The target was the beta subunit of an aromatic-ring-hydroxylating dioxygenase: MSAHRNDAEFRRQVEDFLYLEASYLDRPDLDRWIELYTDDGTYWMPAVEDQEDPHNHLSLIYDDRVMMEIRRRNFVHPRAASKDYAVRCSHLIGNVRITEFDEATGNCTVTSNFHCAYWYWEEQTLFAGTYRHELVMTDEGLRIRHKRVDLINADAVHGAIIIYL

The starting binder was a nanobody (VHH): EVQLQESGGGLVQAGGSLRLSCAASGSISSDNVMGWYRQAPGKQREVVAVIEYDGIGYYVDSVKGRFTISRDNAKNTVYLQMNSLKPEDTAVYYCNVRSLWSGVFDEWGKGTLVTVSS

The site comprised a target helix bearing V66, M67, I70, R73 and N74, a strand running from S59 to D64, and nearby loops. The nanobody met the helix with CDR1 and CDR2, while CDR3 reached across helix, strand and loops. Numbering is sequential along each chain, with no antibody scheme, and every change is to the binder. All structures and binding effects are model predictions, so experiments might show something different.

Trial 1 made D106A in CDR3, where the aspartate only grazed target H57, L58 and S59. Predicted affinity rose, and the change was kept. A106 formed a backbone-to-backbone hydrogen bond with target S59, and binder V33, Y37 and V47 gained packing on target M67, D64 and V66, respectively. Removing a charge with no partner may have let the loop settle against the strand.

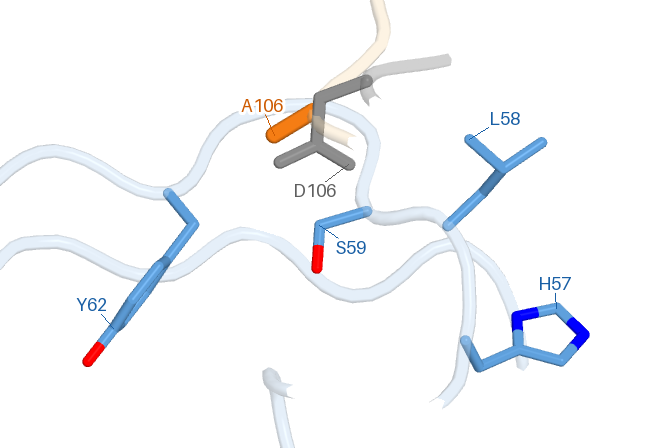
D106A beside target H57, L58, S59 and Y62, with the old side chain gray, the new one orange and target residues blue. Throughout, dashed lines are the polar contacts of just the one model drawn; a bond that most other predictions lack is treated as absent in the text.

Trial 2 combined E52G+I56T+F105L. In CDR2, E52 had touched target I70, formed a salt bridge with R73 and hydrogen-bonded to N74, while I56 brushed R73. In CDR3, F105 had packed on target L58 and paired backbones with L60. The calculation disfavored the set, and it was dropped. G52 and T56 made no lasting contact, and L105 only skimmed the strand. Losses at either helix or strand could explain the result.

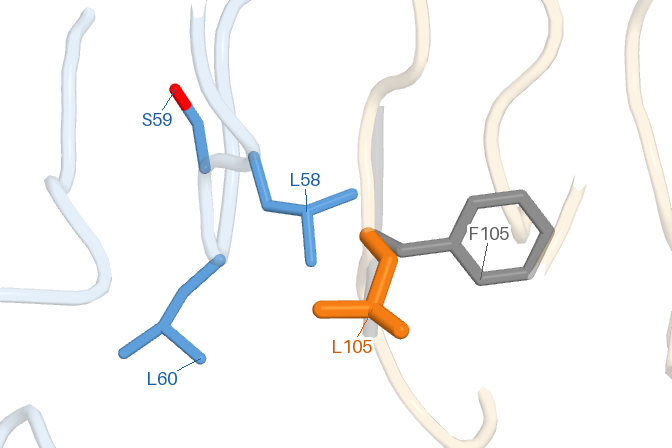
F105L with target L58, S59 and L60.

Trial 3 tested V33Y in CDR1, where valine lay against target M67 and I70. This was predicted to weaken binding and was rejected. Tyrosine kept both contacts and hydrogen-bonded to target N74, but binder E52 lost its own bond to N74, and V104 came off target L60 and I61. The larger ring probably disturbed neighboring contacts.

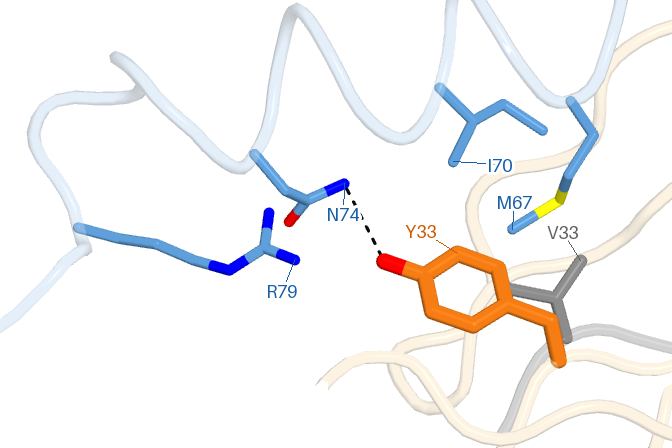
V33Y with target M67, I70, N74 and R79.

Trial 4 introduced Y58F+R98K+A106D. Binder Y58, in CDR2, had rested on target V66 and I70. R98, in CDR3, had bonded to the backbone of target Y62, formed a salt bridge with D63 and touched M67, while A106 held S59. Predicted affinity fell, so the design with D106A alone stayed. F58 preserved its packing, but K98 kept only M67, and D106 lost the backbone bond. Lysine apparently could not replace arginine's branched hydrogen-bond donors, though the returning aspartate may also have cost something.

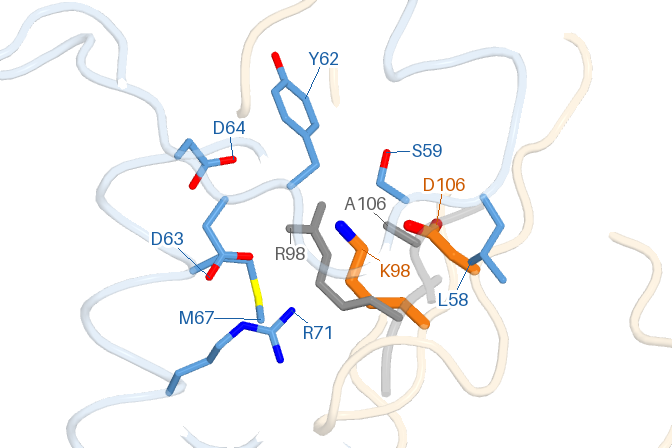
R98K+A106D with target L58, S59, Y62, D63, D64, M67 and R71.

Trial 5 made Y58I+R98F+V104L. Y58 and R98 had the contacts just described, and V104 in CDR3 sat against target L60, I61 and I161. The combination was disfavored by the calculation and discarded. I58 still covered V66 and I70. F98 packed on target M67 and R71 without arginine's polar bonds, and L104 reached only L60. Added hydrophobic surface seemed a poor exchange for the salt bridge, although no change was isolated.

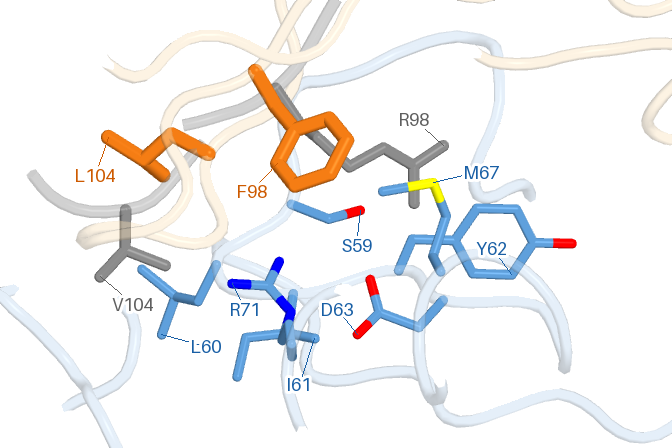
V104L+R98F with target S59, L60, I61, Y62, D63, M67 and R71.

Trial 6 joined V33I+E52W+V104Y. V33 had touched target M67 and I70, E52 had engaged I70, R73 and N74, and V104 had met L60, I61 and I161. Predicted affinity fell sharply, and none was retained. I33 lost I70, W52 kept I70 and N74 but gave up the salt bridge, and Y104 held valine's partners. The missing charge pair and the added bulk were both plausible causes.

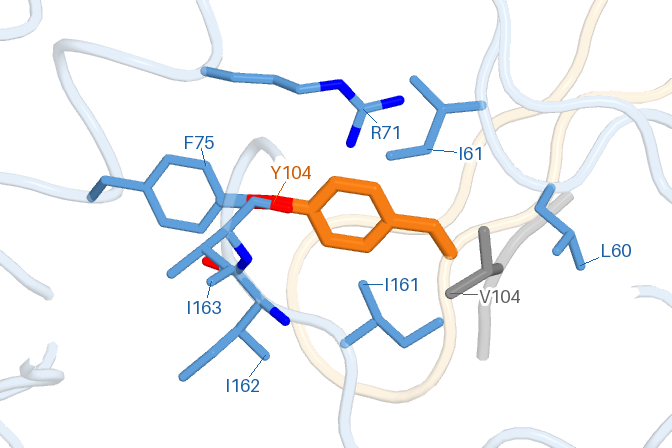
V104Y with target L60, I61, R71, F75, I161, I162 and I163.

Trial 7 tried L100R in CDR3. Leucine had packed on target M67, R71 and N74, with a backbone hydrogen bond to R71. The change was predicted to weaken binding greatly and was set aside. Arginine kept the backbone bond and added a hydrogen bond to N74, but lost packing on M67 and R71. Binder V104 also left target I61 and I161. A long cationic side chain probably suited this arginine-bearing helix poorly.

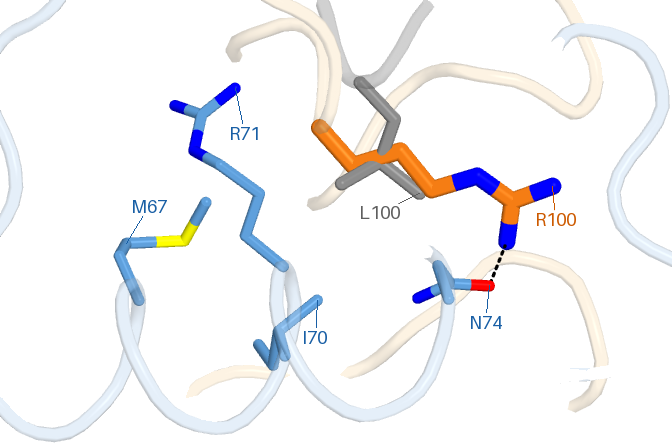
L100R with target M67, I70, R71 and N74.

Trial 8 made S99P+S102N+G103M in CDR3. The backbone of S99 had bonded to target R71, while S102 and G103 had no persistent partners. The calculation favored the set, which became the best design so far. P99 kept the bond, and N102 touched target A160 and bonded to the I161 backbone. M103 packed among target I61, R71, I161, I162, I163 and Y164 and paired backbones with I161. Filling this largely hydrophobic pocket was the likely benefit, though the changes were not tested separately.

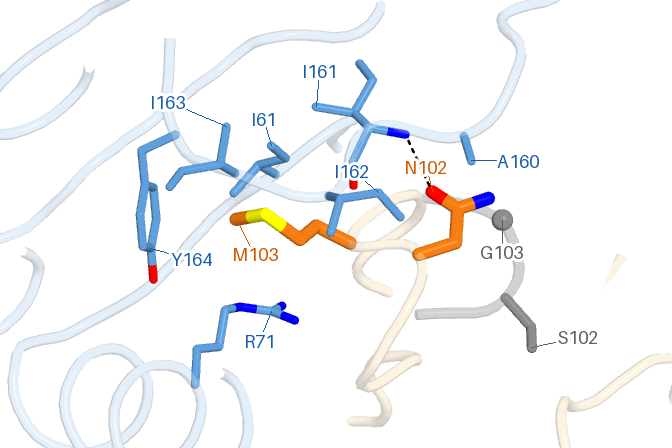
G103M+S102N with target I61, R71 and A160 through Y164, the old binder superimposed on the new pose.

Trial 9 revisited V33Y with the altered CDR3, valine again resting on target M67 and I70. Predicted affinity dropped steeply, and valine stayed. Y33 again bonded to target N74, but binder L100 lost its hold on R71, and R98 lost a salt bridge to target D64 gained in trial 8. In both backgrounds, tyrosine seemed to make its bond at the expense of CDR3.

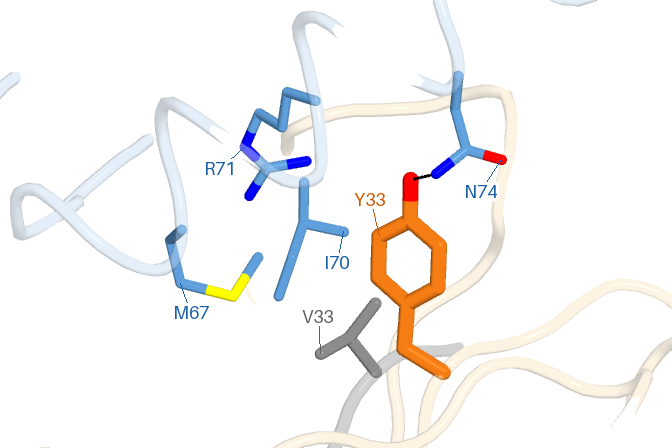
V33Y with target M67, I70, R71 and N74.

Trial 10 combined P99G+W101F+E107Y in CDR3. P99 had bonded through its backbone to target R71, W101 had lain against K83 and I162, and E107 against L58. These changes were predicted to strengthen binding and were carried forward. G99 kept the backbone bond, F101 touched target Y120 and I162, and Y107 stayed on L58. An aromatic ring may suit that leucine better than a carboxylate does, but the similar contacts left the cause unclear.

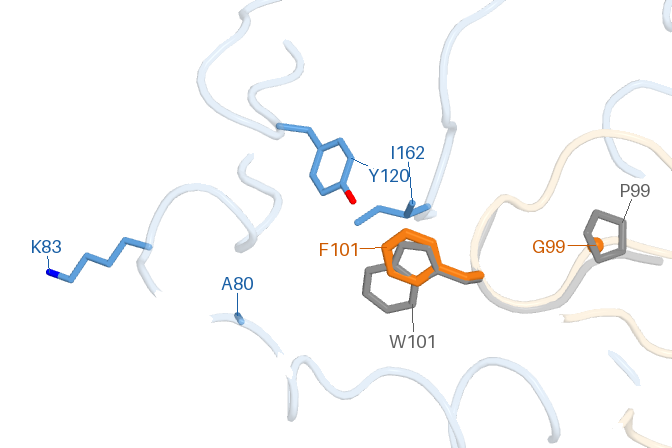
W101F+P99G with target A80, K83, Y120 and I162.

Trial 11 introduced G99D+F101I+M103F. G99 had held target R71, F101 had touched Y120 and I162, and M103 had filled the pocket around I161. Predicted affinity fell, leaving the trial 10 design in place. D99 and F103 kept their predecessors' partners, I101 only brushed target I161 and I162, and framework W108 lost a bond to the backbone of target P54. These contacts did not single out a cause.

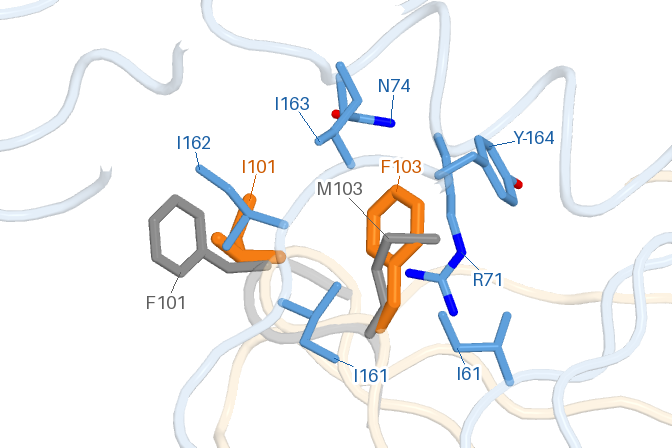
M103F+F101I with target I61, R71, N74 and I161 through Y164.

Trial 12 took F101I alone, replacing the ring that lay on target Y120 and I162. Predicted affinity rose, making this the best design so far. Isoleucine only grazed target N74, I161 and I162, and binder Y58 lost a hydrogen bond to target R73, so the contacts did not explain the gain. The result did suggest that G99D, M103F or both had caused the setback in trial 11.

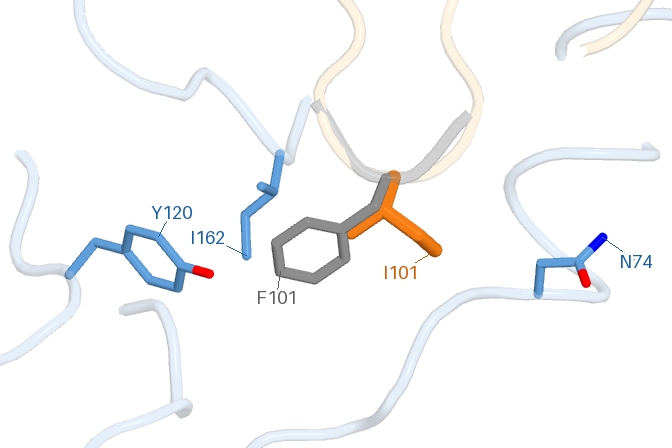
F101I with target N74, Y120 and I162.

Trial 13 made Y58E+R98E+V104L. Y58 had touched target I70, R98 had engaged Y62, D63 and M67 while lying near the like-charged R71, and V104 had met L60 and I161. The calculation strongly disfavored the set, and it was dropped. E58 and E98 formed salt bridges with target R73 and R71, respectively, and L104 added H158. However, E98 lost the Y62 bond and put negative charge beside D63, which probably outweighed the new pairs.

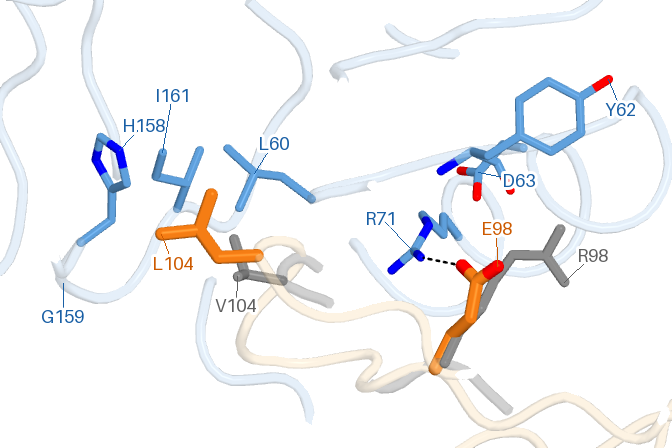
R98E+V104L with target L60, Y62, D63, R71, H158, G159 and I161.

Trial 14 tested V50M+Y58Q+V104I. V50 in CDR2 had covered target V66 and I70, Y58 had touched I70, and V104 had met L60 and I161. Predicted affinity was essentially unchanged, and the trial 12 design stayed. M50 added target M67, Q58 bonded to R73, and I104 added I61. These positions appeared to accept such replacements without profiting from the extra contacts, unless their effects cancelled.

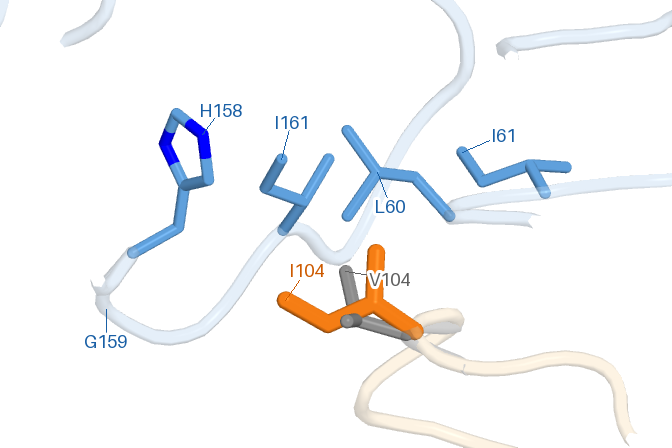
V104I with target L60, I61, H158, G159 and I161.

Trial 15 returned to L100R, with leucine now touching target N74 and bonding through its backbone to R71. It was again predicted to weaken binding greatly and was rejected. R100 kept both contacts but sat close to target R79, and binder V104 lost target L60. Charge repulsion may have contributed here, and in both backgrounds arginine loosened the packing of V104.

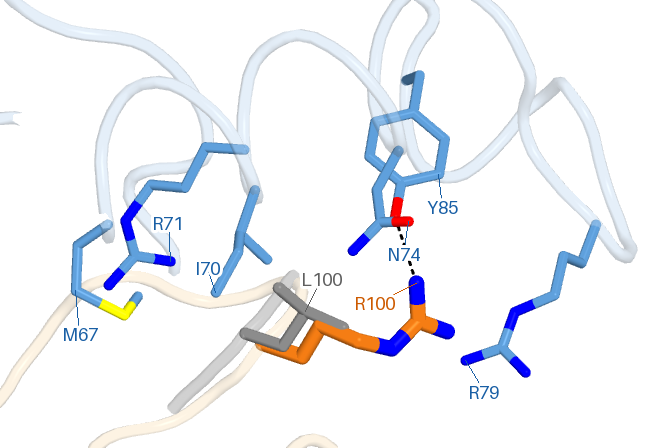
L100R with target M67, I70, R71, N74, R79 and Y85.

Trial 16 made A106L, where alanine paired backbones with target S59. The calculation showed no clear preference, so alanine remained. Leucine kept the bond and packed on target Y62, while binder W108 lost its contact with that tyrosine. One contact seemed simply to replace another.

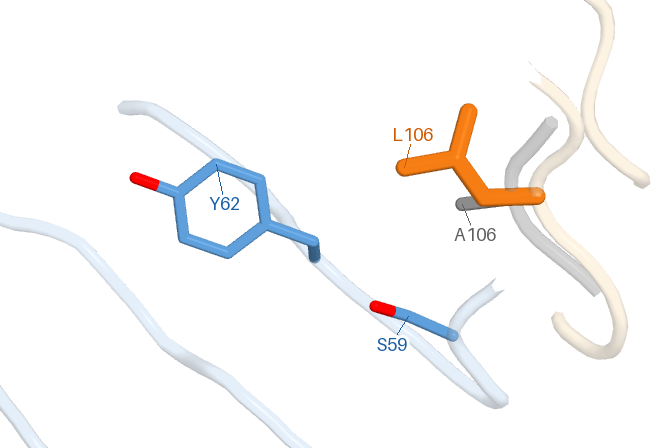
A106L with target S59 and Y62.

Trial 17 combined V50A+L100Y+V104P. V50 had covered target V66 and I70, L100 had engaged R71 and N74, and V104 had met L60 and I161. Predicted affinity fell a long way, and the set was discarded. The pose shifted, with A50 and P104 left in only glancing contact, although Y100 packed on target I70 and N74 and binder D54 gained a salt bridge with R73. Losing valine packing on both helix and strand may have unseated the nanobody.

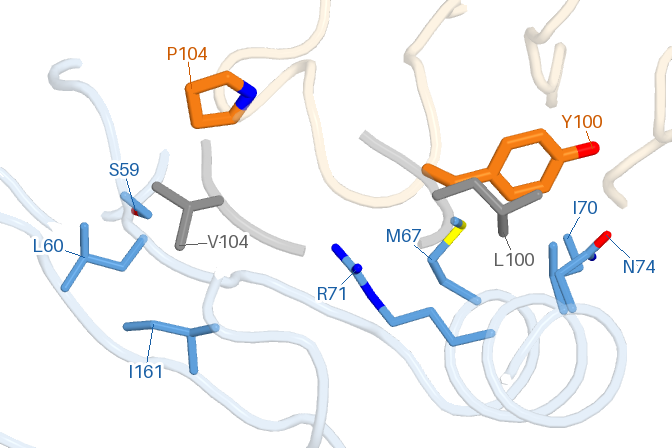
L100Y+V104P with target S59, L60, M67, I70, R71, N74 and I161.

Trial 18 introduced N32L+N102T+M103G. N32 in CDR1 had no regular partner, N102 had held target A160 and I161, and M103 had occupied the neighboring pocket. The set was heavily disfavored by the calculation and was not kept. L32 and G103 made no sustained contact, T102 only brushed A160, and binder V104 lost target I161. Emptying the pocket and breaking the bonds to I161 probably explained the loss, mirroring trial 8.

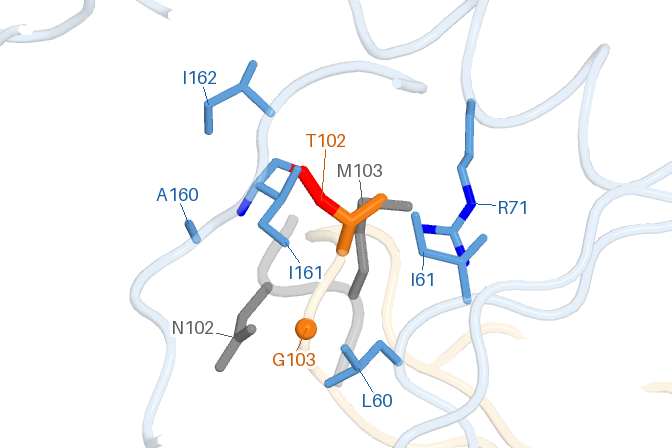
M103G+N102T with target L60, I61, R71, A160, I161 and I162, the old binder superimposed on the new pose.

The best design overall came from trial 12 and carried S99G+W101I+S102N+G103M+D106A+E107Y, all in CDR3. Its predicted affinity was far above that of the start, and its interface was modelled with confidence: EVQLQESGGGLVQAGGSLRLSCAASGSISSDNVMGWYRQAPGKQREVVAVIEYDGIGYYVDSVKGRFTISRDNAKNTVYLQMNSLKPEDTAVYYCNVRGLINMVFAYWGKGTLVTVSS

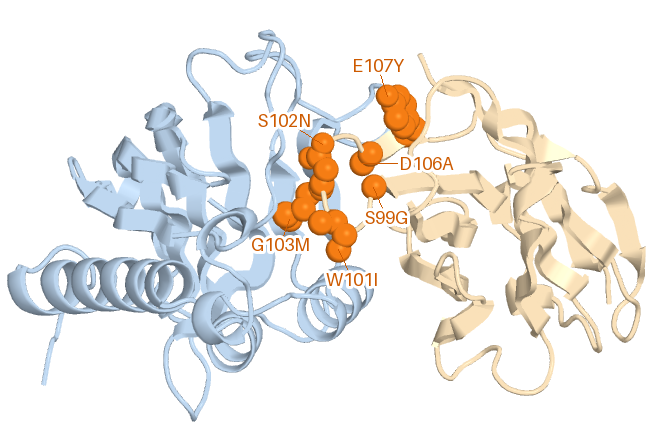
The whole final complex, with the target pale blue, the binder pale orange and side chains that differ from the start as orange spheres.

Against this target, the predictions favor a CDR3 that links the strand, the helix and the loop around I161. Methionine at binder position 103 fills the hydrophobic pocket, and asparagine at 102 bonds to the adjacent backbone. Arginine at 98 reaches target Y62 and D63, while uncharged alanine or leucine at 106 allows backbone pairing with S59. Binder F105 and Y107 cover target L58, and V104 lies on L60 and I161. At 101, isoleucine is preferred to phenylalanine despite touching little. On the helix, the favored arrangement is valine at 33, a hydrophobic residue at 50, leucine at 100, and glutamate at 52 to meet target R73 and N74.

The calculations argue against tyrosine at 33, arginine at 100 and aspartate at 106. Less directly, since these came with other changes, they argue against replacing E52 or R98, or shrinking M103. An added hydrogen bond or salt bridge did not bring a predicted gain when it came at the cost of these contacts.